A minibinder against MarR, one mutant at a time

The starting design is a 94-residue minibinder that lays its second helix against MarR, the bacterial multiple antibiotic resistance protein. The structures described here and the binding outcomes drawn from their interfaces are all computed, not measured.

Target sequence: MQALSDLIIEFYEKLSSWEVSVVTESGLTLPQMHTIEILGGNNLIKMKDLATKMGITTGTLTVMIDNLEKRGLVERVPNPNDRRSYVIRLTDAGFEHYAQHSAFHLNLVRDCTAEFTPEDVEKFSALLKEFVRHI

Starting design: SKEEEEYKKELEELLAELLAKAEELIAKIEAVKESEDPDEEELEKLEEKYQIVFKLIARAIHRLMEIAAGLPVPPKKNGKYANEDLSEEKLKNQ

Predicted starting complex, target first:
Amino acid sequence: MQALSDLIIEFYEKLSSWEVSVVTESGLTLPQMHTIEILGGNNLIKMKDLATKMGITTGTLTVMIDNLEKRGLVERVPNPNDRRSYVIRLTDAGFEHYAQHSAFHLNLVRDCTAEFTPEDVEKFSALLKEFVRHI
Amino acid sequence: SKEEEEYKKELEELLAELLAKAEELIAKIEAVKESEDPDEEELEKLEEKYQIVFKLIARAIHRLMEIAAGLPVPPKKNGKYANEDLSEEKLKNQ
């Protein structure tokens, strides 16, 4: 059980280091990239709903959105379902960051599992899903 | 709407073209890498073209997702929708 614990810690540290390096090369902070990731899956989301998904206050999120907007990665637009409210949109540049980051993650997984059989990939996914559920 | 369907068809056709170009570039890149004497200058040129095509694919997908999320279709210019950032001419010039 100690060896598995050590491997999980090593996995976390290696994945985190990899994440920092790819996000830093893009000129973004980890919270900024996380915001872009959520927007890529939830385009045209209200500030309140985005803050909830990120687990932060709307005040904290406002500062982050202002920064991303100054960088041309997001913008506030009128809500198409309620023009008195605003939603957050990824710009083309913001979506390019999202798409590239998604591709980096997929390539990492493909490289790490390149010698796995399809059965091994399925077993690993099932065990990891169960492990993650208890965190 | 008819305008929404027409714009989607235009984007889907452009996306199909870009995906085909990306496949071609990937195959050329792999062939150069697997050769016994890889031409590094050729590889660099191919990778640059691939990055441009990747960005254009991302933009086309982004437009399709925005239509699905309810954003209005852009107005036409010169009988075409405003896809100027997705043109093959910009790809060649970038």

Along that helix, the binder's Phe54 rests on target Ala99, Gln100 and Ala103, and its Lys55 on target Glu96. Binder Ile61, His62 and Met65 gather around target Phe95. Salt bridges join binder Arg63 to target Asp92 and binder Glu66 to target Arg89, while the binder's Ala69 and, in the following loop, Leu71 cover target Leu44. Every substitution is made in the binder, and each mutant is compared with the template, the best design so far.

The first mutant has tyrosine in place of Phe54 and leucine in place of Ile61, and the call is that predicted binding is far down. Tyrosine adds a hydroxyl to the ring lying on target Ala99, Gln100 and Ala103, and leucine moves the branch of a side chain touching target Phe95. The mutant cannot be placed reliably on MarR, and either change could be responsible.

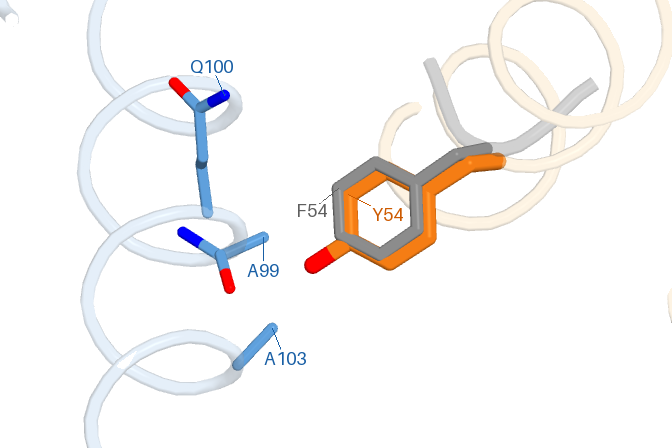
Tyrosine (orange) in place of Phe54 (gray), with target Ala99, Gln100 and Ala103 (blue). The close-ups each come from a single predicted structure, whose polar contacts are dashed; a bond that most other predictions lack is treated as absent in the text.

The computed outcome of asparagine in place of His62 is a loss of binding. The histidine hydrogen-bonds to target Asp92 and the backbone of target Leu90, and leans on MarR's Thr91 and Phe95. Asparagine can also make hydrogen bonds, but here it yields no dependable complex, so no new contacts explain the loss.

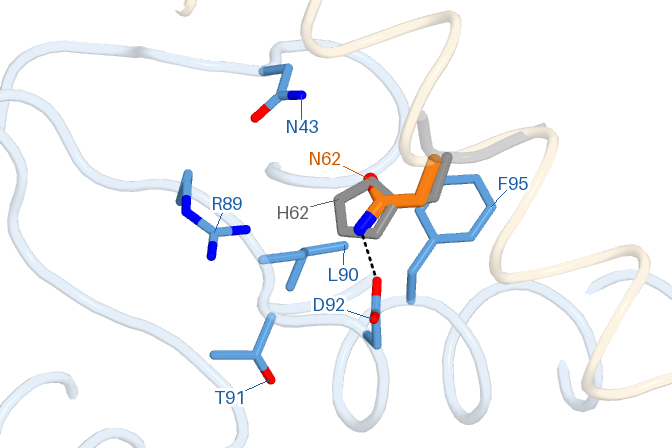
Asparagine in place of His62, with target Arg89, Leu90, Thr91, Asp92 and Phe95.

Arginine in place of Lys55, together with glycine in place of Glu66, is predicted to be highly beneficial for binding. Arg55 adds a salt bridge to target Glu96. Gly66 gives up the bridge to target Arg89 and only grazes that residue and target Asn43. Elsewhere, binder Ala58 now meets target Phe95, binder Arg59 meets target Glu96, and binder His62 hydrogen-bonds to target Arg89, whose positive charge is no longer near binder Arg63. Removing a side chain may let the helix seat better, though this pair cannot apportion the credit. Both substitutions enter the template.

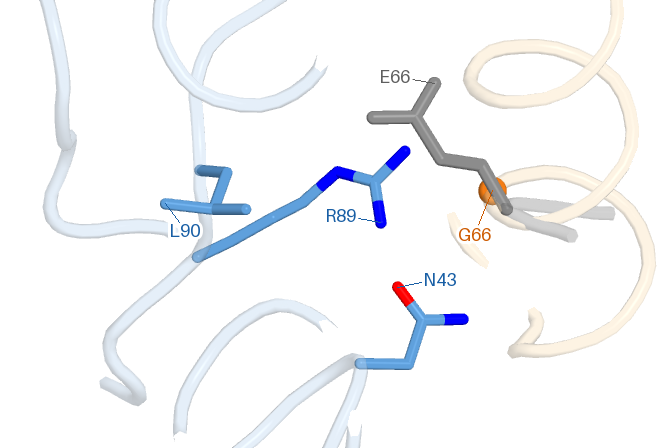
Glycine in place of Glu66, with target Asn43, Arg89 and Leu90.

Next come leucine in place of Ala58 and glycine in place of His62: modelled binding worsens sharply. The small alanine fits against target Phe95 and Glu96, where leucine may be too bulky. Glycine removes the ring that bonds to target Arg89 and Asp92. With no trustworthy bound structure, both remain possible causes.

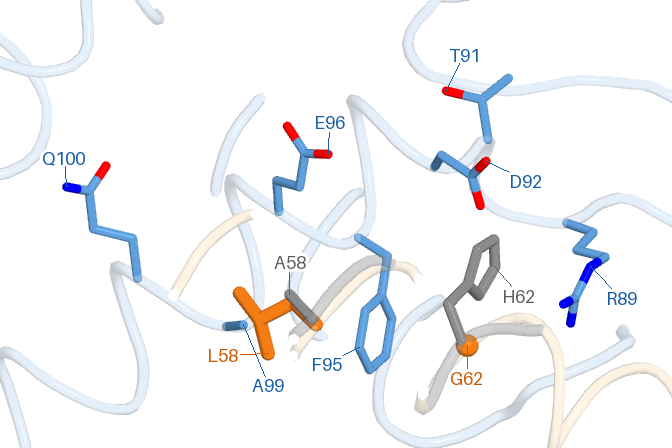
Leucine in place of Ala58 and glycine in place of His62, laid onto the template's pose, with target Arg89, Asp92, Phe95 and Glu96.

When you put tyrosine in place of Arg59 and tryptophan in place of Gly66, predicted affinity falls steeply. Arg59 lies against the acidic target residues Asp92 and Glu96 and forms a salt bridge with the latter, which neutral tyrosine cannot do. Tryptophan may also crowd target Asn43 and Arg89, although where this mutant sits is uncertain.

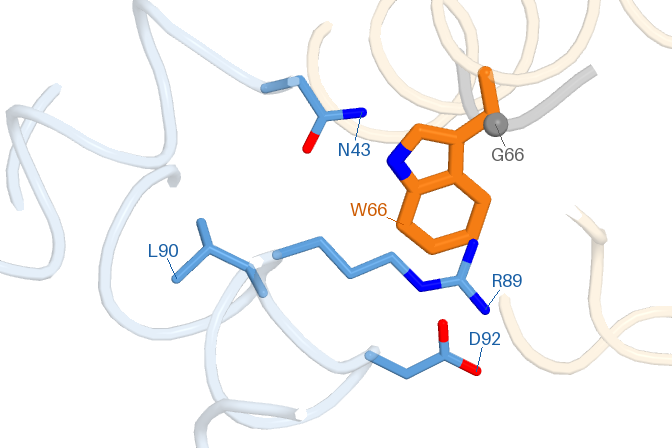
Tryptophan in place of Gly66, with target Asn43, Arg89, Leu90 and Asp92.

For methionine in place of Gln51 and asparagine in place of Arg59, the call is that computed binding is far down. Gln51 only brushes target Gln100, whereas Arg59 pairs with target Glu96. Losing the arginine seems the likelier cause, but the substitutions are not separated and no clear binding mode emerges.

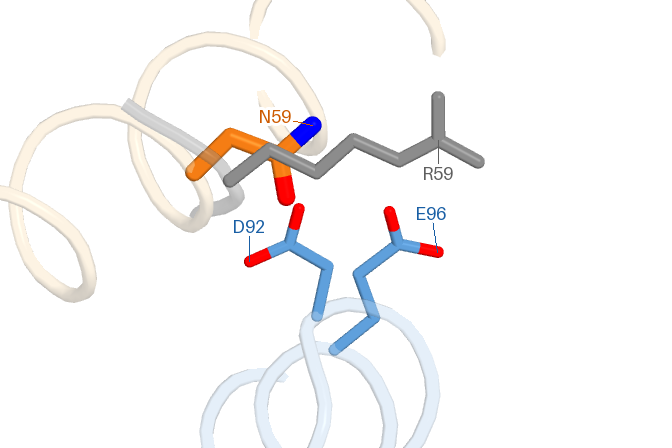
Asparagine in place of Arg59, with target Asp92 and Glu96.

The predicted outcome of lysine in place of Arg59 is a large loss of binding. Lysine still touches target Asp92 and Glu96 and keeps the salt bridge. Binder Met65 loses its backbone hydrogen bond to target Asn43, while binder His62 and Ala69 gain contact with target Leu90 and Asn43, respectively. These shifts do not readily explain so large a loss, but positive charge alone appears insufficient at position 59.

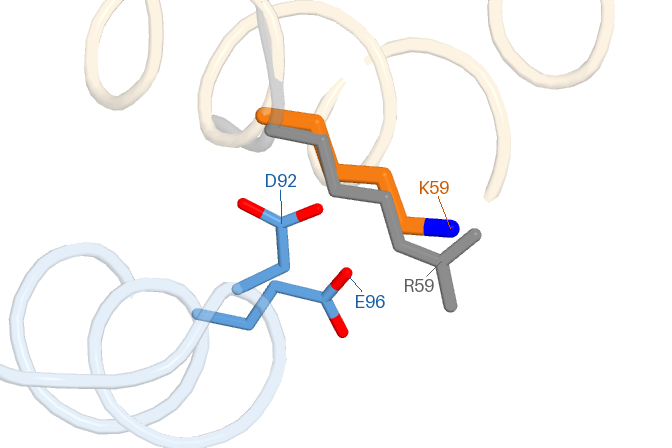
Lysine in place of Arg59, with target Asp92 and Glu96.

Serine in place of His62 is expected to be very detrimental to binding. In the template, the histidine spans from the target strand bearing Arg89 and Leu90 to the target helix bearing Asp92 and Phe95. Serine is polar but probably too short to bridge them, and the mutant finds no convincing position.

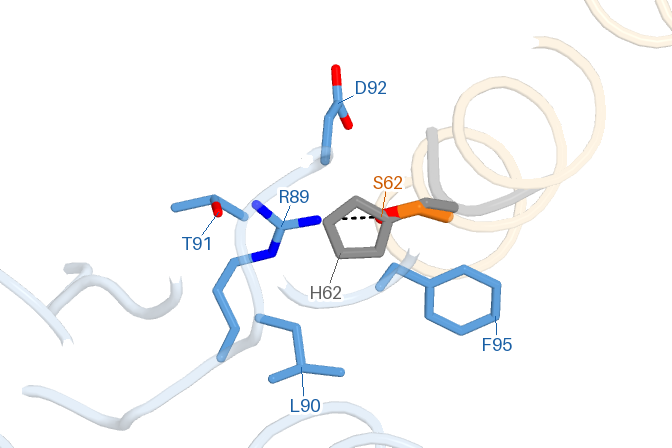
Serine in place of His62, with target Arg89, Leu90, Thr91, Asp92 and Phe95.

Consider asparagine in place of Arg59 with tryptophan in place of Leu71: modelled binding worsens greatly. Leu71 reaches from its loop to target Leu44 and Arg89, where a bulky ring might fit poorly. Yet the arginine's salt bridge to target Glu96 is also forfeited and the complex is unresolved, so we learn little about position 71 itself.

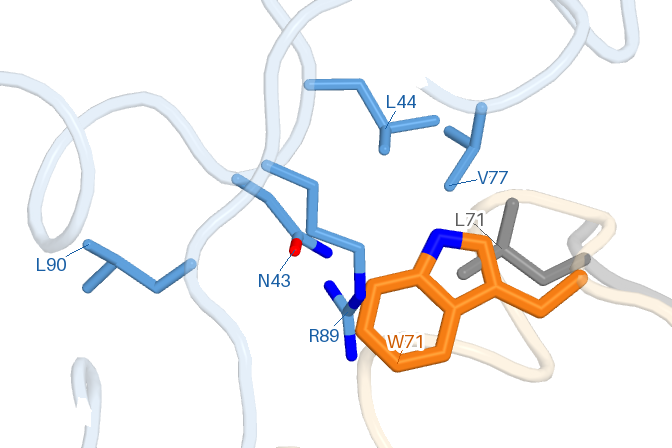
Tryptophan in place of Leu71, laid onto the template's pose, with target Leu44, Val77 and Arg89.

When you put leucine in place of Gly66, computed affinity drops a long way. Glycine lies just within reach of target Asn43 and Arg89, and with leucine no settled complex appears. This lone substitution suggests that there is little room for a side chain here.

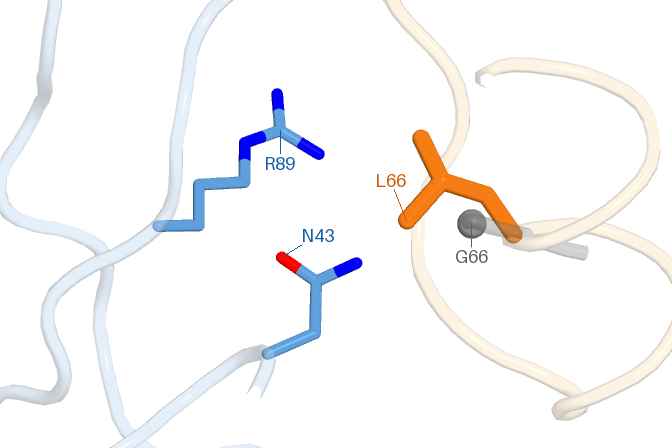
Leucine in place of Gly66, with target Asn43 and Arg89.

Here is the call for lysine in place of Arg63 and methionine in place of Gly70: predicted binding is sharply down. Arg63 forms a salt bridge with target Asp92, and Gly70, in the binder's loop, skims target Pro80. Lysine offers a different hydrogen-bonding geometry, and methionine may restrict a turn that glycine permits. No reliable structure distinguishes these explanations.

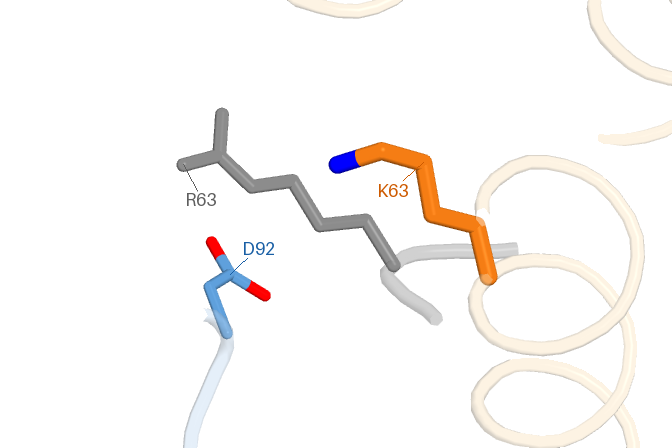
Lysine in place of Arg63, with target Asp92.

The modelled outcome of valine in place of Arg55 is no real change in binding. Valine still lies against target Glu96 but makes no salt bridge. That bridge therefore looks dispensable, which points indirectly to binder Gly66 as the main source of the earlier gain. The template keeps Arg55.

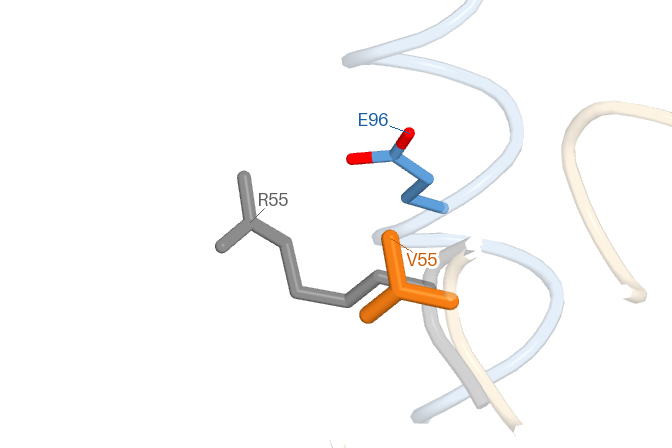
Valine in place of Arg55, with target Glu96.

Aspartate in place of His62, with glutamine in place of Gly66, is predicted to be strongly detrimental to binding. Aspartate would set a negative charge beside target Asp92, a hydrogen-bond partner of the histidine, and glutamine adds bulk near target Asn43 and Arg89. Either may explain why the binder's placement becomes uncertain.

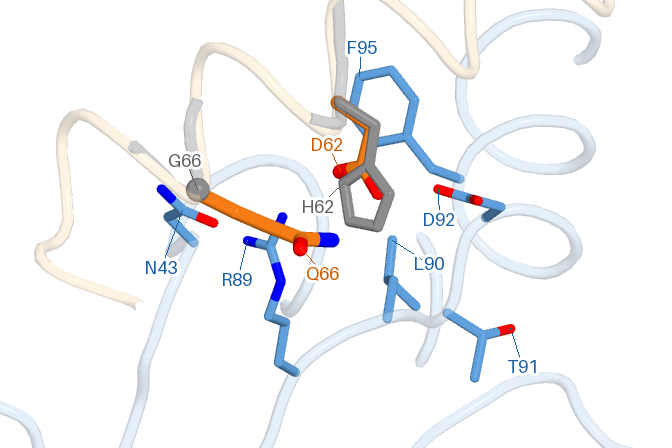
Aspartate in place of His62 and glutamine in place of Gly66, laid onto the template's pose, with target Asn43, Arg89 and Asp92.

Now take asparagine in place of His62 on the present template: computed binding improves. Asparagine keeps the hydrogen bonds to target Arg89, Asp92 and the Leu90 backbone, still touches target Phe95, and adds a bond to the backbone of target Thr91. The same substitution is predicted to be unfavorable in the starting design, so perhaps the compact amide reaches its partners only once the binder has changed at 55 and 66. Asn62 joins the template.

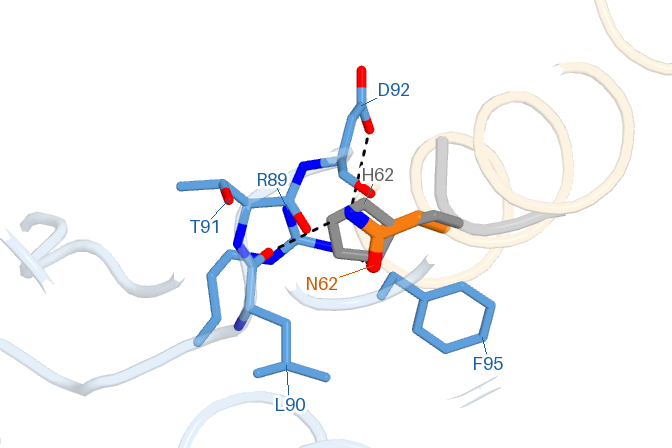
Asparagine in place of His62, with target Arg89, Leu90, Thr91, Asp92 and Phe95.

When you put asparagine in place of Met65, predicted affinity holds. The new side chain stays against target Asn43, although the backbone hydrogen bond to it and the contact with target Phe95 disappear. Neither seems essential in this template, which keeps Met65.

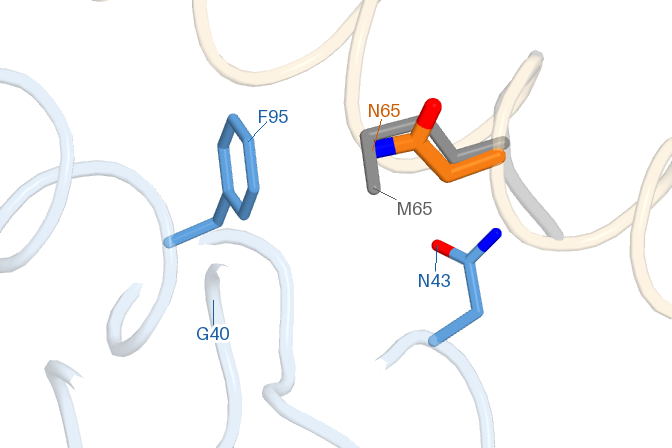
Asparagine in place of Met65, with target Gly40, Asn43 and Phe95.

For alanine in place of Leu14 with asparagine in place of Met65, the call is that modelled binding is flat. Position 14, in the binder's first helix, has no lasting contact with MarR. Asn65 again leaves target Phe95, but this time retains the backbone bond to target Asn43. Neither substitution is kept.

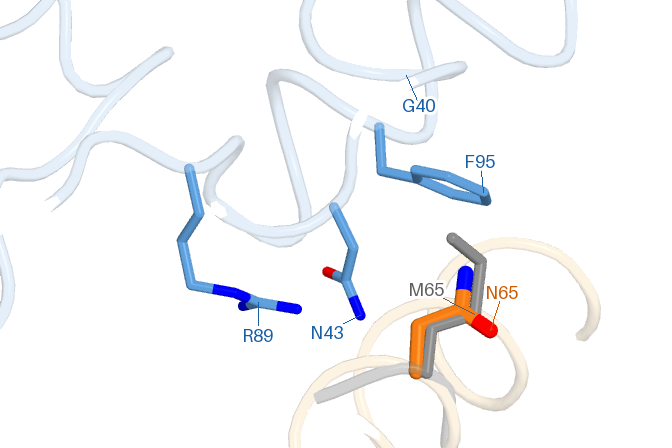
Asparagine in place of Met65, with target Gly40, Asn43, Arg89 and Phe95.

The computed outcome of alanine in place of Leu14 alone is essentially unchanged binding. Neither side chain engages the target. Binder Asp85 no longer sits near the like charge of target Asp92, but this brings no evident benefit, and Leu14 stays.

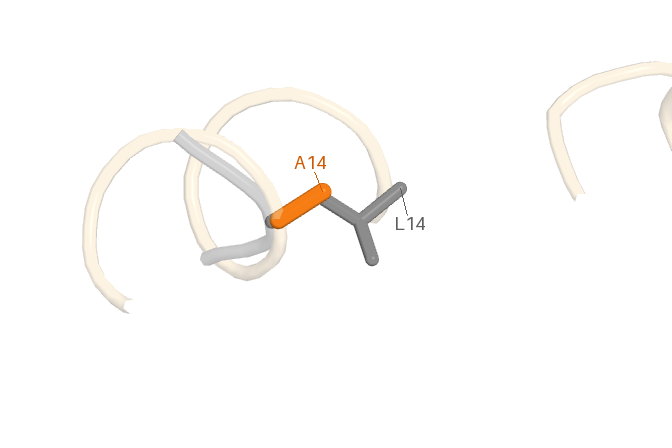
Alanine in place of Leu14, with no target residue close enough to draw.

Methionine in place of Gln51, with asparagine in place of Met65, is expected to be neutral for binding. Methionine, like glutamine, hardly meets target Gln100, and binder Asn65 holds only its backbone bond to target Asn43. Tolerance of Met51 here supports the inference that losing Arg59 caused the drop when those two positions changed together. The template is unchanged.

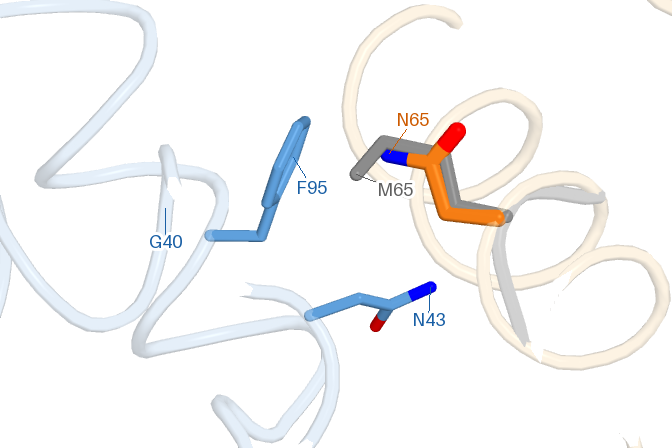
Asparagine in place of Met65, with target Gly40, Asn43 and Phe95.

Consider histidine in place of Asn62 with serine in place of Lys76: predicted binding worsens. Histidine again leans on target Arg89 and Thr91 but lacks the hydrogen bond to the latter's backbone. Loop position 76 makes no persistent target contact either way, so the reversal at 62 is the probable cause, in agreement with the gain when Asn62 entered the template.

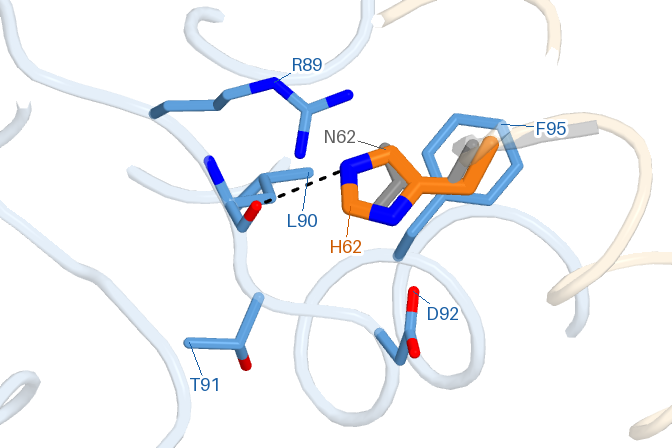
Histidine in place of Asn62, with target Arg89, Leu90, Thr91, Asp92 and Phe95.

The best design overall carries arginine in place of Lys55, asparagine in place of His62 and glycine in place of Glu66. It is predicted to bind far better than the start, with a confidently modelled interface.

Final design: SKEEEEYKKELEELLAELLAKAEELIAKIEAVKESEDPDEEELEKLEEKYQIVFRLIARAINRLMGIAAGLPVPPKKNGKYANEDLSEEKLKNQ

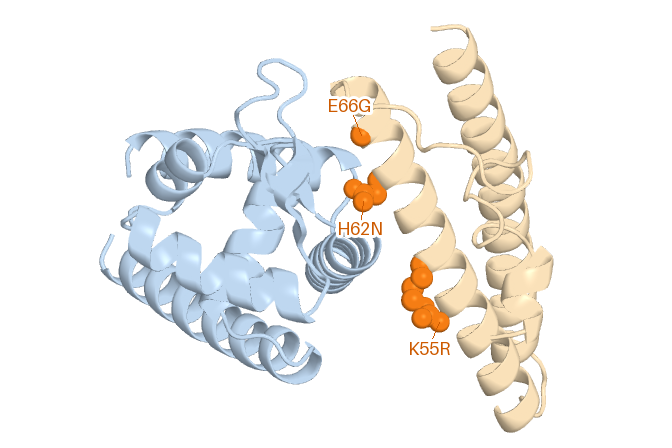
The whole final complex, with MarR pale blue, the binder pale orange and the side chains that differ from the start as orange spheres.

The predictions favor a binder helix with asparagine at 62, hydrogen-bonding along target Arg89 to Asp92, provided it is accompanied by changes like those here, most probably glycine at 66. They favor arginine specifically at 59, against target Asp92 and Glu96. Nonpolar binder residues cover the surrounding surface: Phe54 on target Ala99 and Ala103, Ala58 and Ile61 on target Phe95, and Leu71 on target Leu44. These, along with binder Arg63 and Gly70, are prudent to keep, though each is changed only as part of a pair. Binder positions 14, 51, 55 and 65 tolerate the substitutions tried. The predictions argue against bulk at 66, against very small and possibly acidic side chains at 62, and against lysine as a stand-in for arginine at 59.